Biochemist: The target is a bacterial glyoxalase/fosfomycin resistance/dioxygenase domain-containing protein: MELGQFSVSLTVKDIAKSKAFYETLGFNAHPECGSIADKWLILQKDTTVIGLFEGMFESNILTFNPTDVRAIEKHLQDNGIAIDSPTKGDAGPTHCVLKDPDGNSIMFDQF

The starting design is an 80-residue minibinder: GEEEEKEEEEKMIEFIASQIIIPFIQALAKGKLEEKGVTPEKLAEVFKQKVEENGFSHLKEVVKDFRERLKRVFKFLENQ

Co-folded model of the target and the binder:
């Protein structure tokens, strides 16, 4: 079962401070994607991309971009795992969201 | 009231945008190494669908702004 490309969206308390921290590791903020004033940023180092979000959600979000989110959703449901926000429709782009056992958000987002 | 609802709508629109832009950036970074890319037009269609599903106001302007943002992101990464 393919989960797709992975990214993380981190909830942060002080986005300017977080930006400066990740910059020391060699990350750079994308100039066309959010800002400190907008309270969100996309940071990149090589092929690693991290989203930083202040005040938009309470739990970190682990995002996967699968080719077949409905198959993943069915598999999770068949194993007794609750889906917080289910897929919509029978075909085409959609997503689902659930919580892991520790309260982190997991999003499967098919384009 | 209405001010808080518009602010929450804008936050959700920006989150949706971020969740499309992040994998777009990842695909372009990988595609530059493998000479593959994803078109801004396809991703704008995905964005439009997501905002339509949420019933947001001023959809036409929001989608137009997103298309232009994708073009600027693509141009920036192309020049790296």
């Amino acid at each position: 079962m393919e989960l797709g490309q992975f990214s993380v969206s981190l909830t942060v308390k002080d986005i300017a401070k977080s930006k400066a921290f990740y910059e020391t590791l060699g990350f750079n903020a994308h100039p066309e994607c959010g800002s400190i004033a907008d309270k969100w940023l996309i940071l990149q180092k090589d092929t690693t991309v991290i989203g930083l979000f202040e005040g938009m959600f309470e739990s970190n979000i682990l995002t996967f971009n699968p080719t077949d989110v409905r198959a993943i959703e069915k598999h999770l449901q068949d194993n007794g795992i609750a889906i917080d926000s289910p897929t919509k429709g029978d075909a085409g782009p959609t997503h689902c969201v659930l919580k892991d056992p520790d309260g982190n958000s997991i999003m499967f987002d098919q384009f | 009231g209405e001010e808080e609802e518009k602010e929450e709508e804008e936050k959700m629109i920006e989150f949706i945008a971020s969740q499309i832009i992040i994998p777009f950036i990842q695909a372009l970074a990988k595609g530059k190494l493998e000479e593959k890319g994803v078109t801004p037009e396809k991703l704008a269609e995905v964005f439009k669908q997501k905002v339509e599903e949420n019933g947001f106001s001023h959809l036409k302007e929001v989608v137009k702004d997103f298309r232009e943002r994708l073009k600027r992101v693509f141009k920036f990464l192309e020049n790296q």

What does the site look like?

Structural biologist: The binder's first helix lies across the target's strands, meeting W40, I42, V49 and F53. Helix 3 reaches target P93, D109 and F111, and helix 4 meets the H30–E32 loop. These structures and the binding effects that follow, however plausible, are computed rather than measured.

Biochemist: What does I20V+L43V+E53L+L77Y do in round one?

Structural biologist: It is predicted to weaken binding greatly. Originally, binder I20 and L43 rest against target F111, and L77 against H30. The variant cannot be placed reliably, so the cause is unclear.

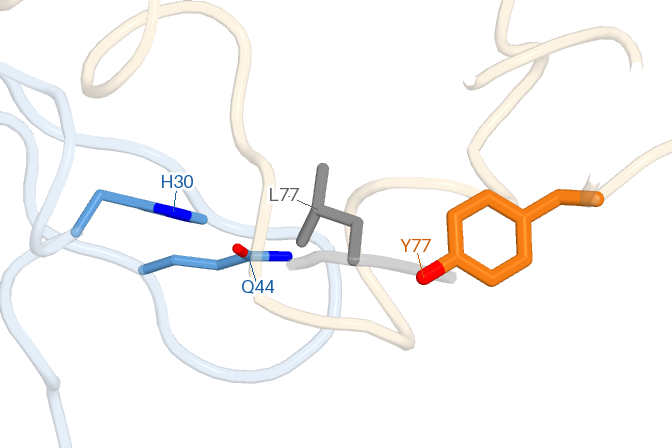
L77Y overlaid on the earlier pose near target H30 and Q44, with the old side chain gray, the new orange and target residues blue. Each close-up shows one of several predicted models, with close polar atoms joined by dashes; the description keeps to bonds found in a majority of the models.

Biochemist: And Q19Y+R69L?

Structural biologist: It underperforms badly in silico, with no dependable pose. Binder Q19 normally hydrogen-bonds to target S9 and T63, an arrangement tyrosine may not fit.

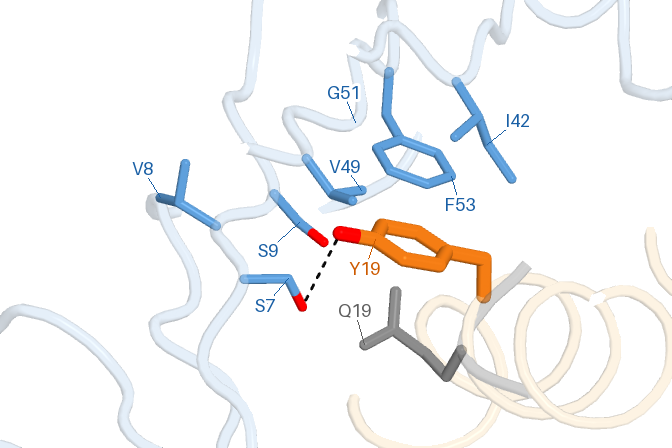
Q19Y with target S7, S9, I42 and F53.

Biochemist: What about K50M+L77V?

Structural biologist: The modelled interaction gets much weaker. Uncharged methionine loses the salt bridge to target D109, the shorter valine only grazes target H30, and binder I20 loses its packing against F111.

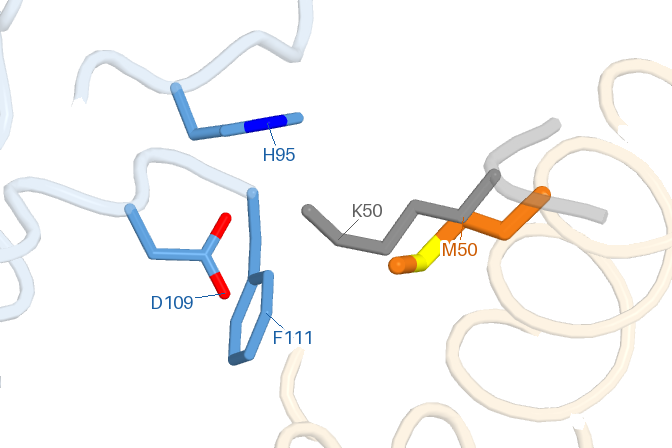
K50M with target H95, D109 and F111.

Biochemist: How does Q19Y+Q26N+V46I+R69I fare?

Structural biologist: It is expected to be a far weaker binder. It replaces both Q19 and Q26, which hydrogen-bonds to the target's F6 backbone, but its placement is too uncertain to read new contacts.

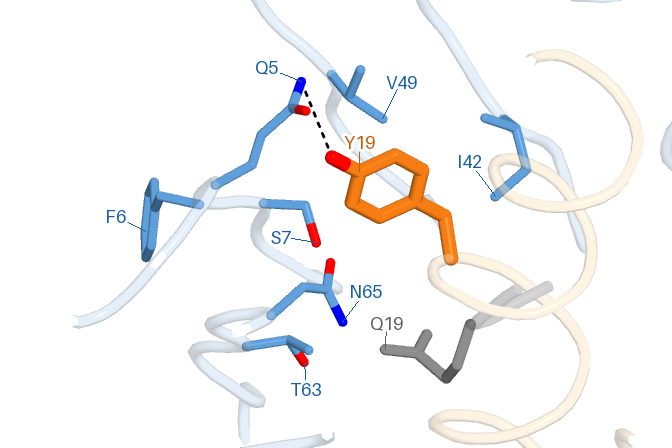
Q19Y with target Q5, S7, T63 and N65.

Biochemist: And E14I+A27M+E53A+N54E?

Structural biologist: It outperforms the start in silico and becomes the working design. Position 14 gives up a hydrogen bond to target W40 but now lies against both W40 and M56, hydrophobic partners that plausibly suit isoleucine. Binder M27 brushes target Q5, while A53 and E54 make no lasting contact. No single substitution can take the credit.

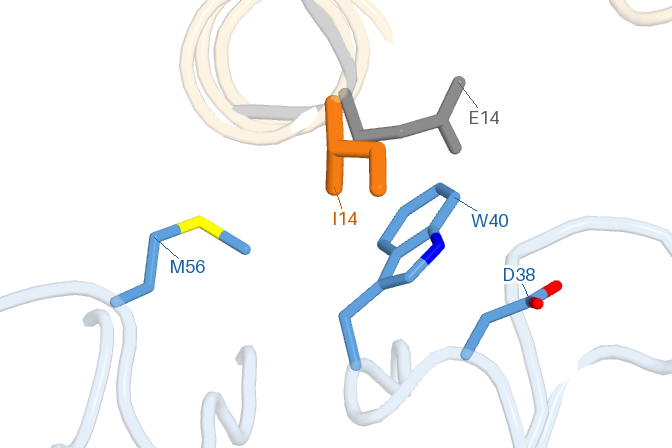
E14I with target D38, W40 and M56.

Biochemist: What does I20Q+L77E do to that design?

Structural biologist: It is predicted to diminish binding sharply. No trustworthy pose emerges, though polar side chains may be poor substitutes for hydrophobic ones beside the rings of target F111 and H30.

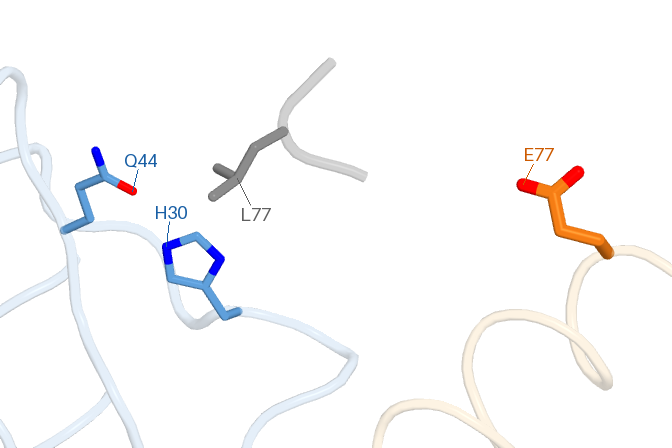
L77E overlaid on the earlier pose near target H30 and Q44.

Biochemist: And Q19S+L43M?

Structural biologist: The modelled interaction gets weaker. Serine hydrogen-bonds to target D109 but seems too short to keep glutamine's links to S9, T63 and M107. Binder M43 also loses leucine's contact with target F111.

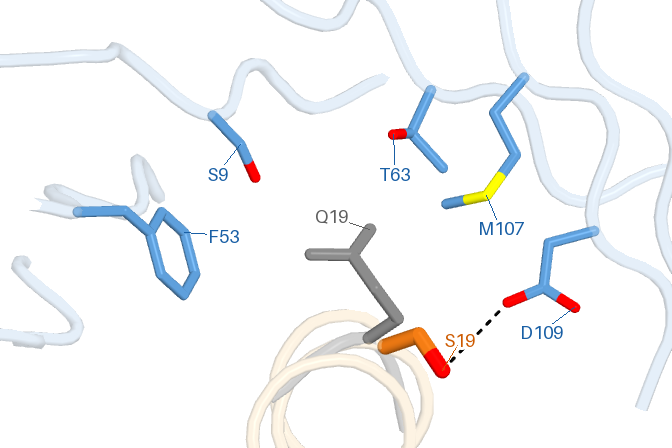
Q19S with target S9, T63, M107 and D109.

Biochemist: What happens with I20M+R69Y?

Structural biologist: It underperforms severely in silico. Yet M20 sits more firmly against target F111, and Y69 keeps the hydrogen bond to the target's E32 backbone. Binder R72 and F76 lose packing against E32 and H30 respectively, but the contacts hardly explain so large a drop.

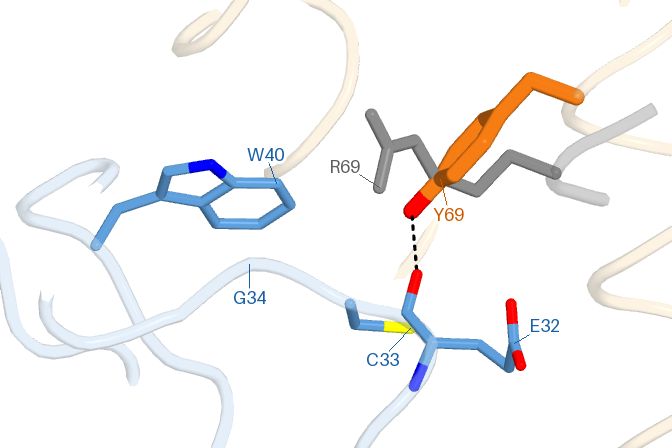
R69Y with target E32, C33 and W40.

Biochemist: Round nine is P23Y+F76Y. How does it do?

Structural biologist: It is predicted to boost binding, and both substitutions carry forward. Y23 keeps proline's contacts with target N65 and F111 and lies against Q5, where proline had a backbone hydrogen bond. Y76 retains target H30 and P31. Broader coverage and removing a proline from the helix may help, though neither substitution is tested alone.

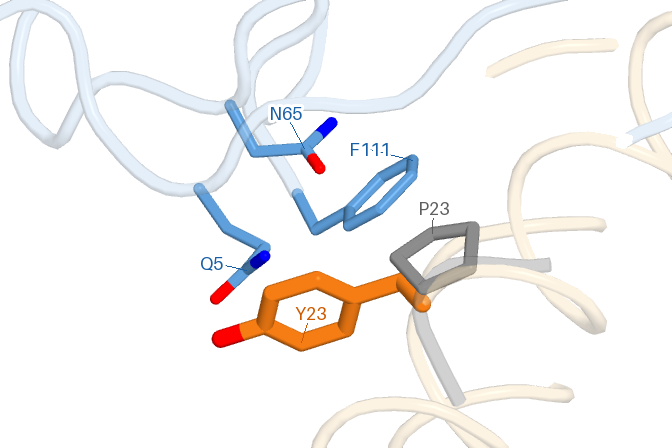
P23Y with target Q5, N65 and F111.

Biochemist: And I22M+R72K?

Structural biologist: Predicted binding is essentially unchanged, so the working design stays. M22 adds target I50 and G51 to its contacts with I42 and V49, while K72 loses arginine's salt bridge to target E32. The effects may cancel.

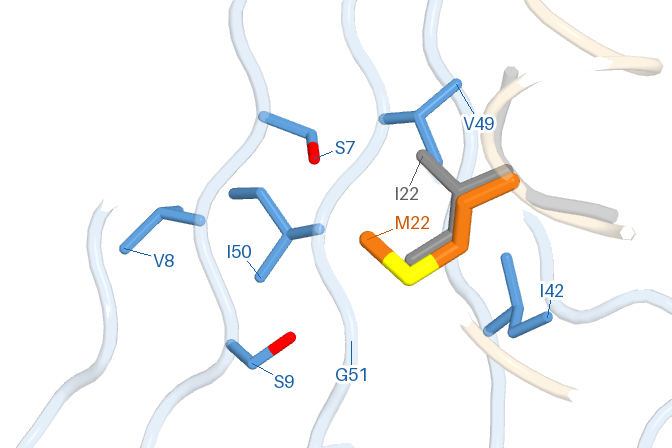
I22M with target I42, V49, I50 and G51.

Biochemist: What about Y23K+E54N?

Structural biologist: That is expected to be a much weaker binder. Lysine keeps target N65 and F111 but loses Q5. N54 gives up the salt bridge that E54 now makes with target K88, and binder Q19 loses its bond to T63.

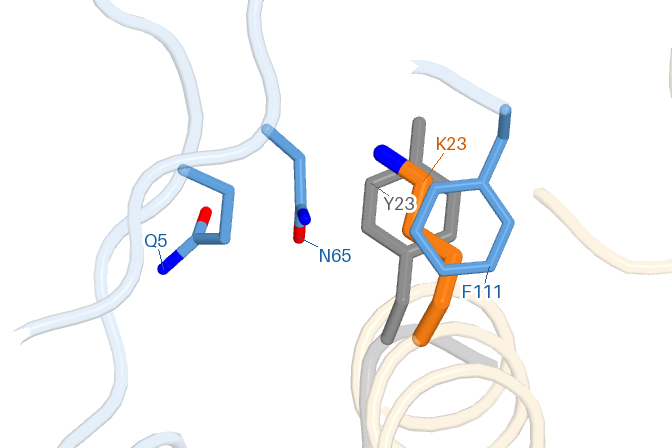
Y23K with target Q5, N65 and F111.

Biochemist: And I21L+A29L?

Structural biologist: The modelled interaction gets stronger, and both join the working design. Position 21 shifts from target I42 to C33. L29 reaches target Q44 as well as T47, perhaps covering surface that alanine leaves bare, and binder I25 picks up I42.

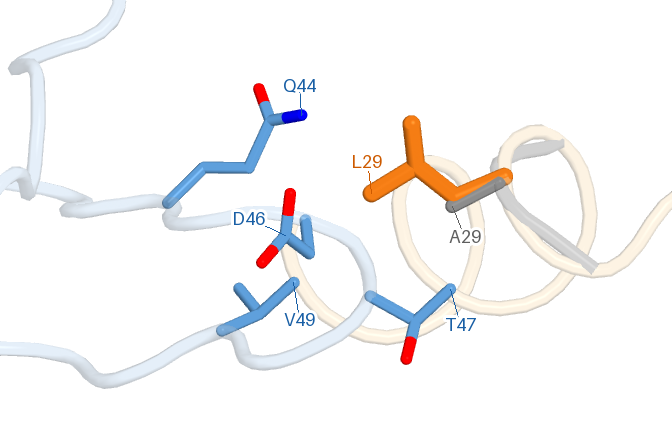
A29L with target Q44, D46, T47 and V49.

Biochemist: How does K11G+L21F+Y23A+E54K compare?

Structural biologist: It is predicted to weaken binding markedly. F21 adds contact with target W40, but G11 loses a hydrogen bond to the target's G55 backbone, and A23 loses Q5 and N65. Reversing the charge at 54 also removes the salt bridge to target K88.

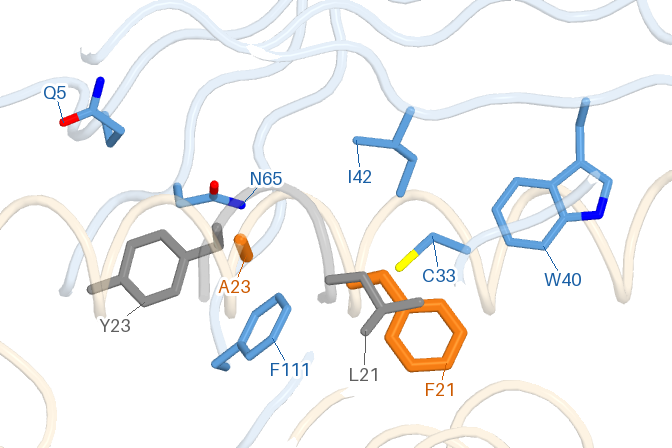
Y23A+L21F with target Q5, C33, W40, N65 and F111.

Biochemist: And I14K+I25F+L29V+R72Y?

Structural biologist: It underperforms in silico. K14 trades target W40 for a salt bridge with D38, F25 adds target C33 and V49, and V29 keeps leucine's partners. The gains apparently fail to cover the losses, which include binder R72's salt bridge to E32 and Q19's bond to T63.

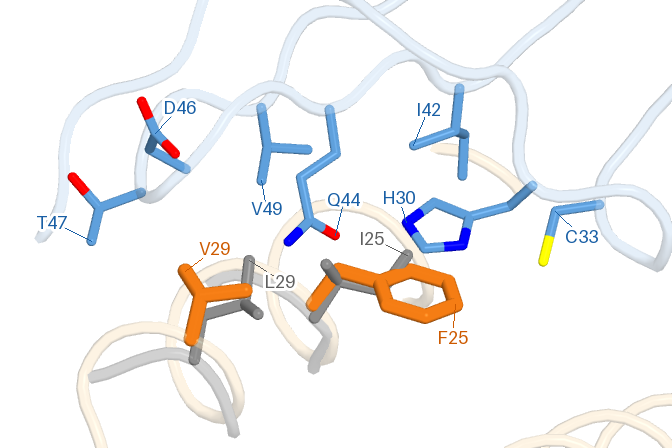
I25F+L29V with target H30, C33, I42, Q44, T47 and V49.

Biochemist: What does Q26F+L77Y do?

Structural biologist: It is predicted to diminish binding greatly. The binder sits differently: position 26 leaves target Q5, F6 and V49 for M56, F57 and I61, and position 77 leaves H30. Phenylalanine's side chain cannot hydrogen-bond like glutamine's, which may contribute to the move.

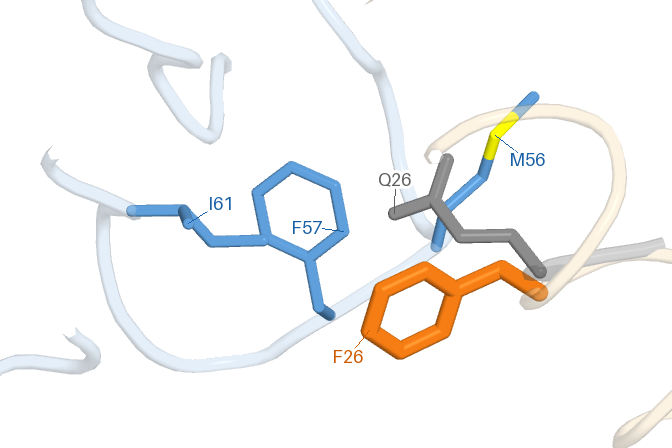
Q26F with target M56, F57 and I61, the old binder overlaid on the new pose.

Biochemist: And Y23R+Y76I?

Structural biologist: It is expected to be a weaker binder. R23 keeps tyrosine's partners, but I76 loses target H30 and only skims P31 and E32, while binder M27 loses Q5. Aromatic rings may fit one or both positions better.

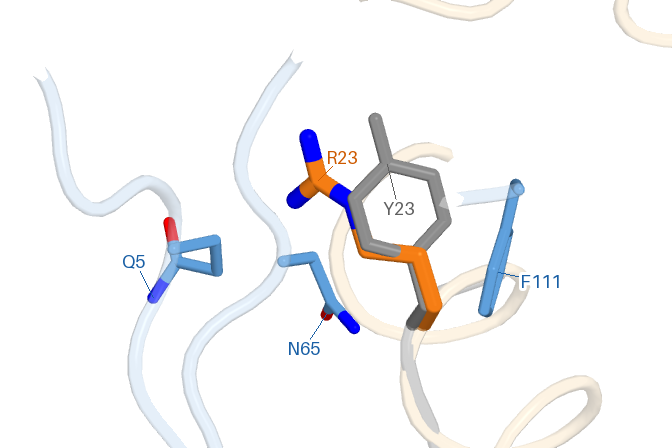
Y23R with target Q5, N65 and F111.

Biochemist: What about K30Q+E68K?

Structural biologist: The modelled interaction stays about the same, and neither is kept. Glutamine preserves lysine's hydrogen bond to target Q5, and position 68 has no persistent target partner either way.

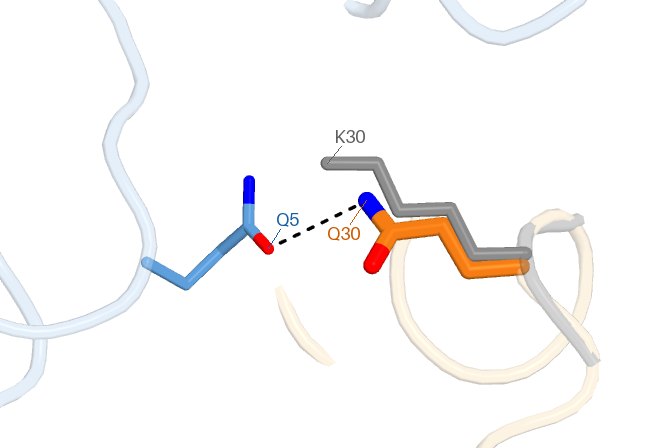
K30Q with target Q5.

Biochemist: And T39S+R67E?

Structural biologist: It roughly matches the working design in silico and is not adopted. Neither loop position 39 nor position 67 in helix 4 engages the target consistently, before or after.

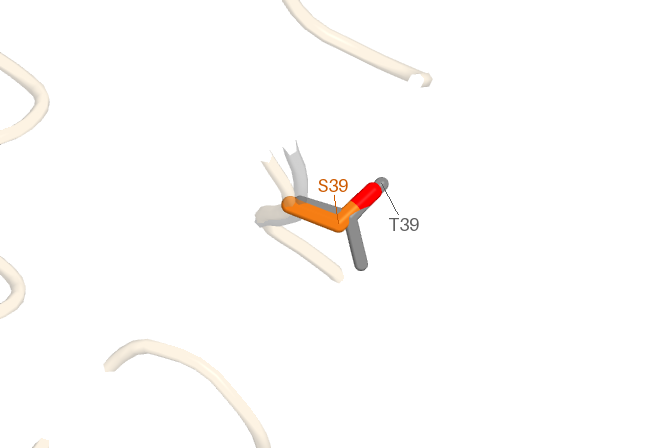
T39S, with no target residue near enough to draw.

Biochemist: Which design is best overall?

Structural biologist: The one carrying E14I+I21L+P23Y+A27M+A29L+E53A+N54E+F76Y, expected to be a far stronger binder than the start, with a confidently predicted interface: GEEEEKEEEEKMIIFIASQILIYFIQMLLKGKLEEKGVTPEKLAEVFKQKVEAEGFSHLKEVVKDFRERLKRVFKYLENQ

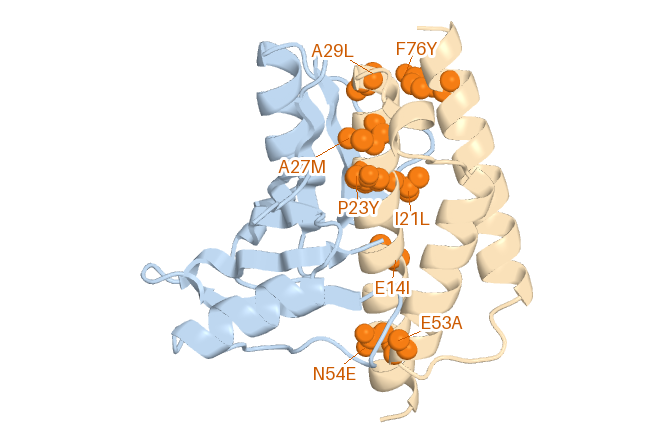
The final complex, with the target pale blue, the binder pale orange and the substituted side chains as orange spheres.

Biochemist: So what does this target want from a binder?

Structural biologist: The predictions favor a largely hydrophobic face on helix 1: I14 and F15 against the target's W40, F53 and M56 patch, L21 on C33, I22 and I25 around I42, and L29 beside Q44 and T47. Within that face they favor hydrogen-bonding glutamines, Q19 for target S9 and T63 and Q26 for the F6 backbone, plus tyrosine at 23 across target Q5, N65 and F111.

On the flanks they favor complementary charges, pairing binder K50, E54 and R72 with target D109, K88 and E32, along with an aromatic at 76 and leucine at 77 against target H30. Because substitutions always come in groups, these preferences are inferences. Still, the predictions argue against replacing binder Q19, I20, Q26, R69 or L77, putting small or positively charged side chains at 23, or giving up the salt bridges at 50 and 54.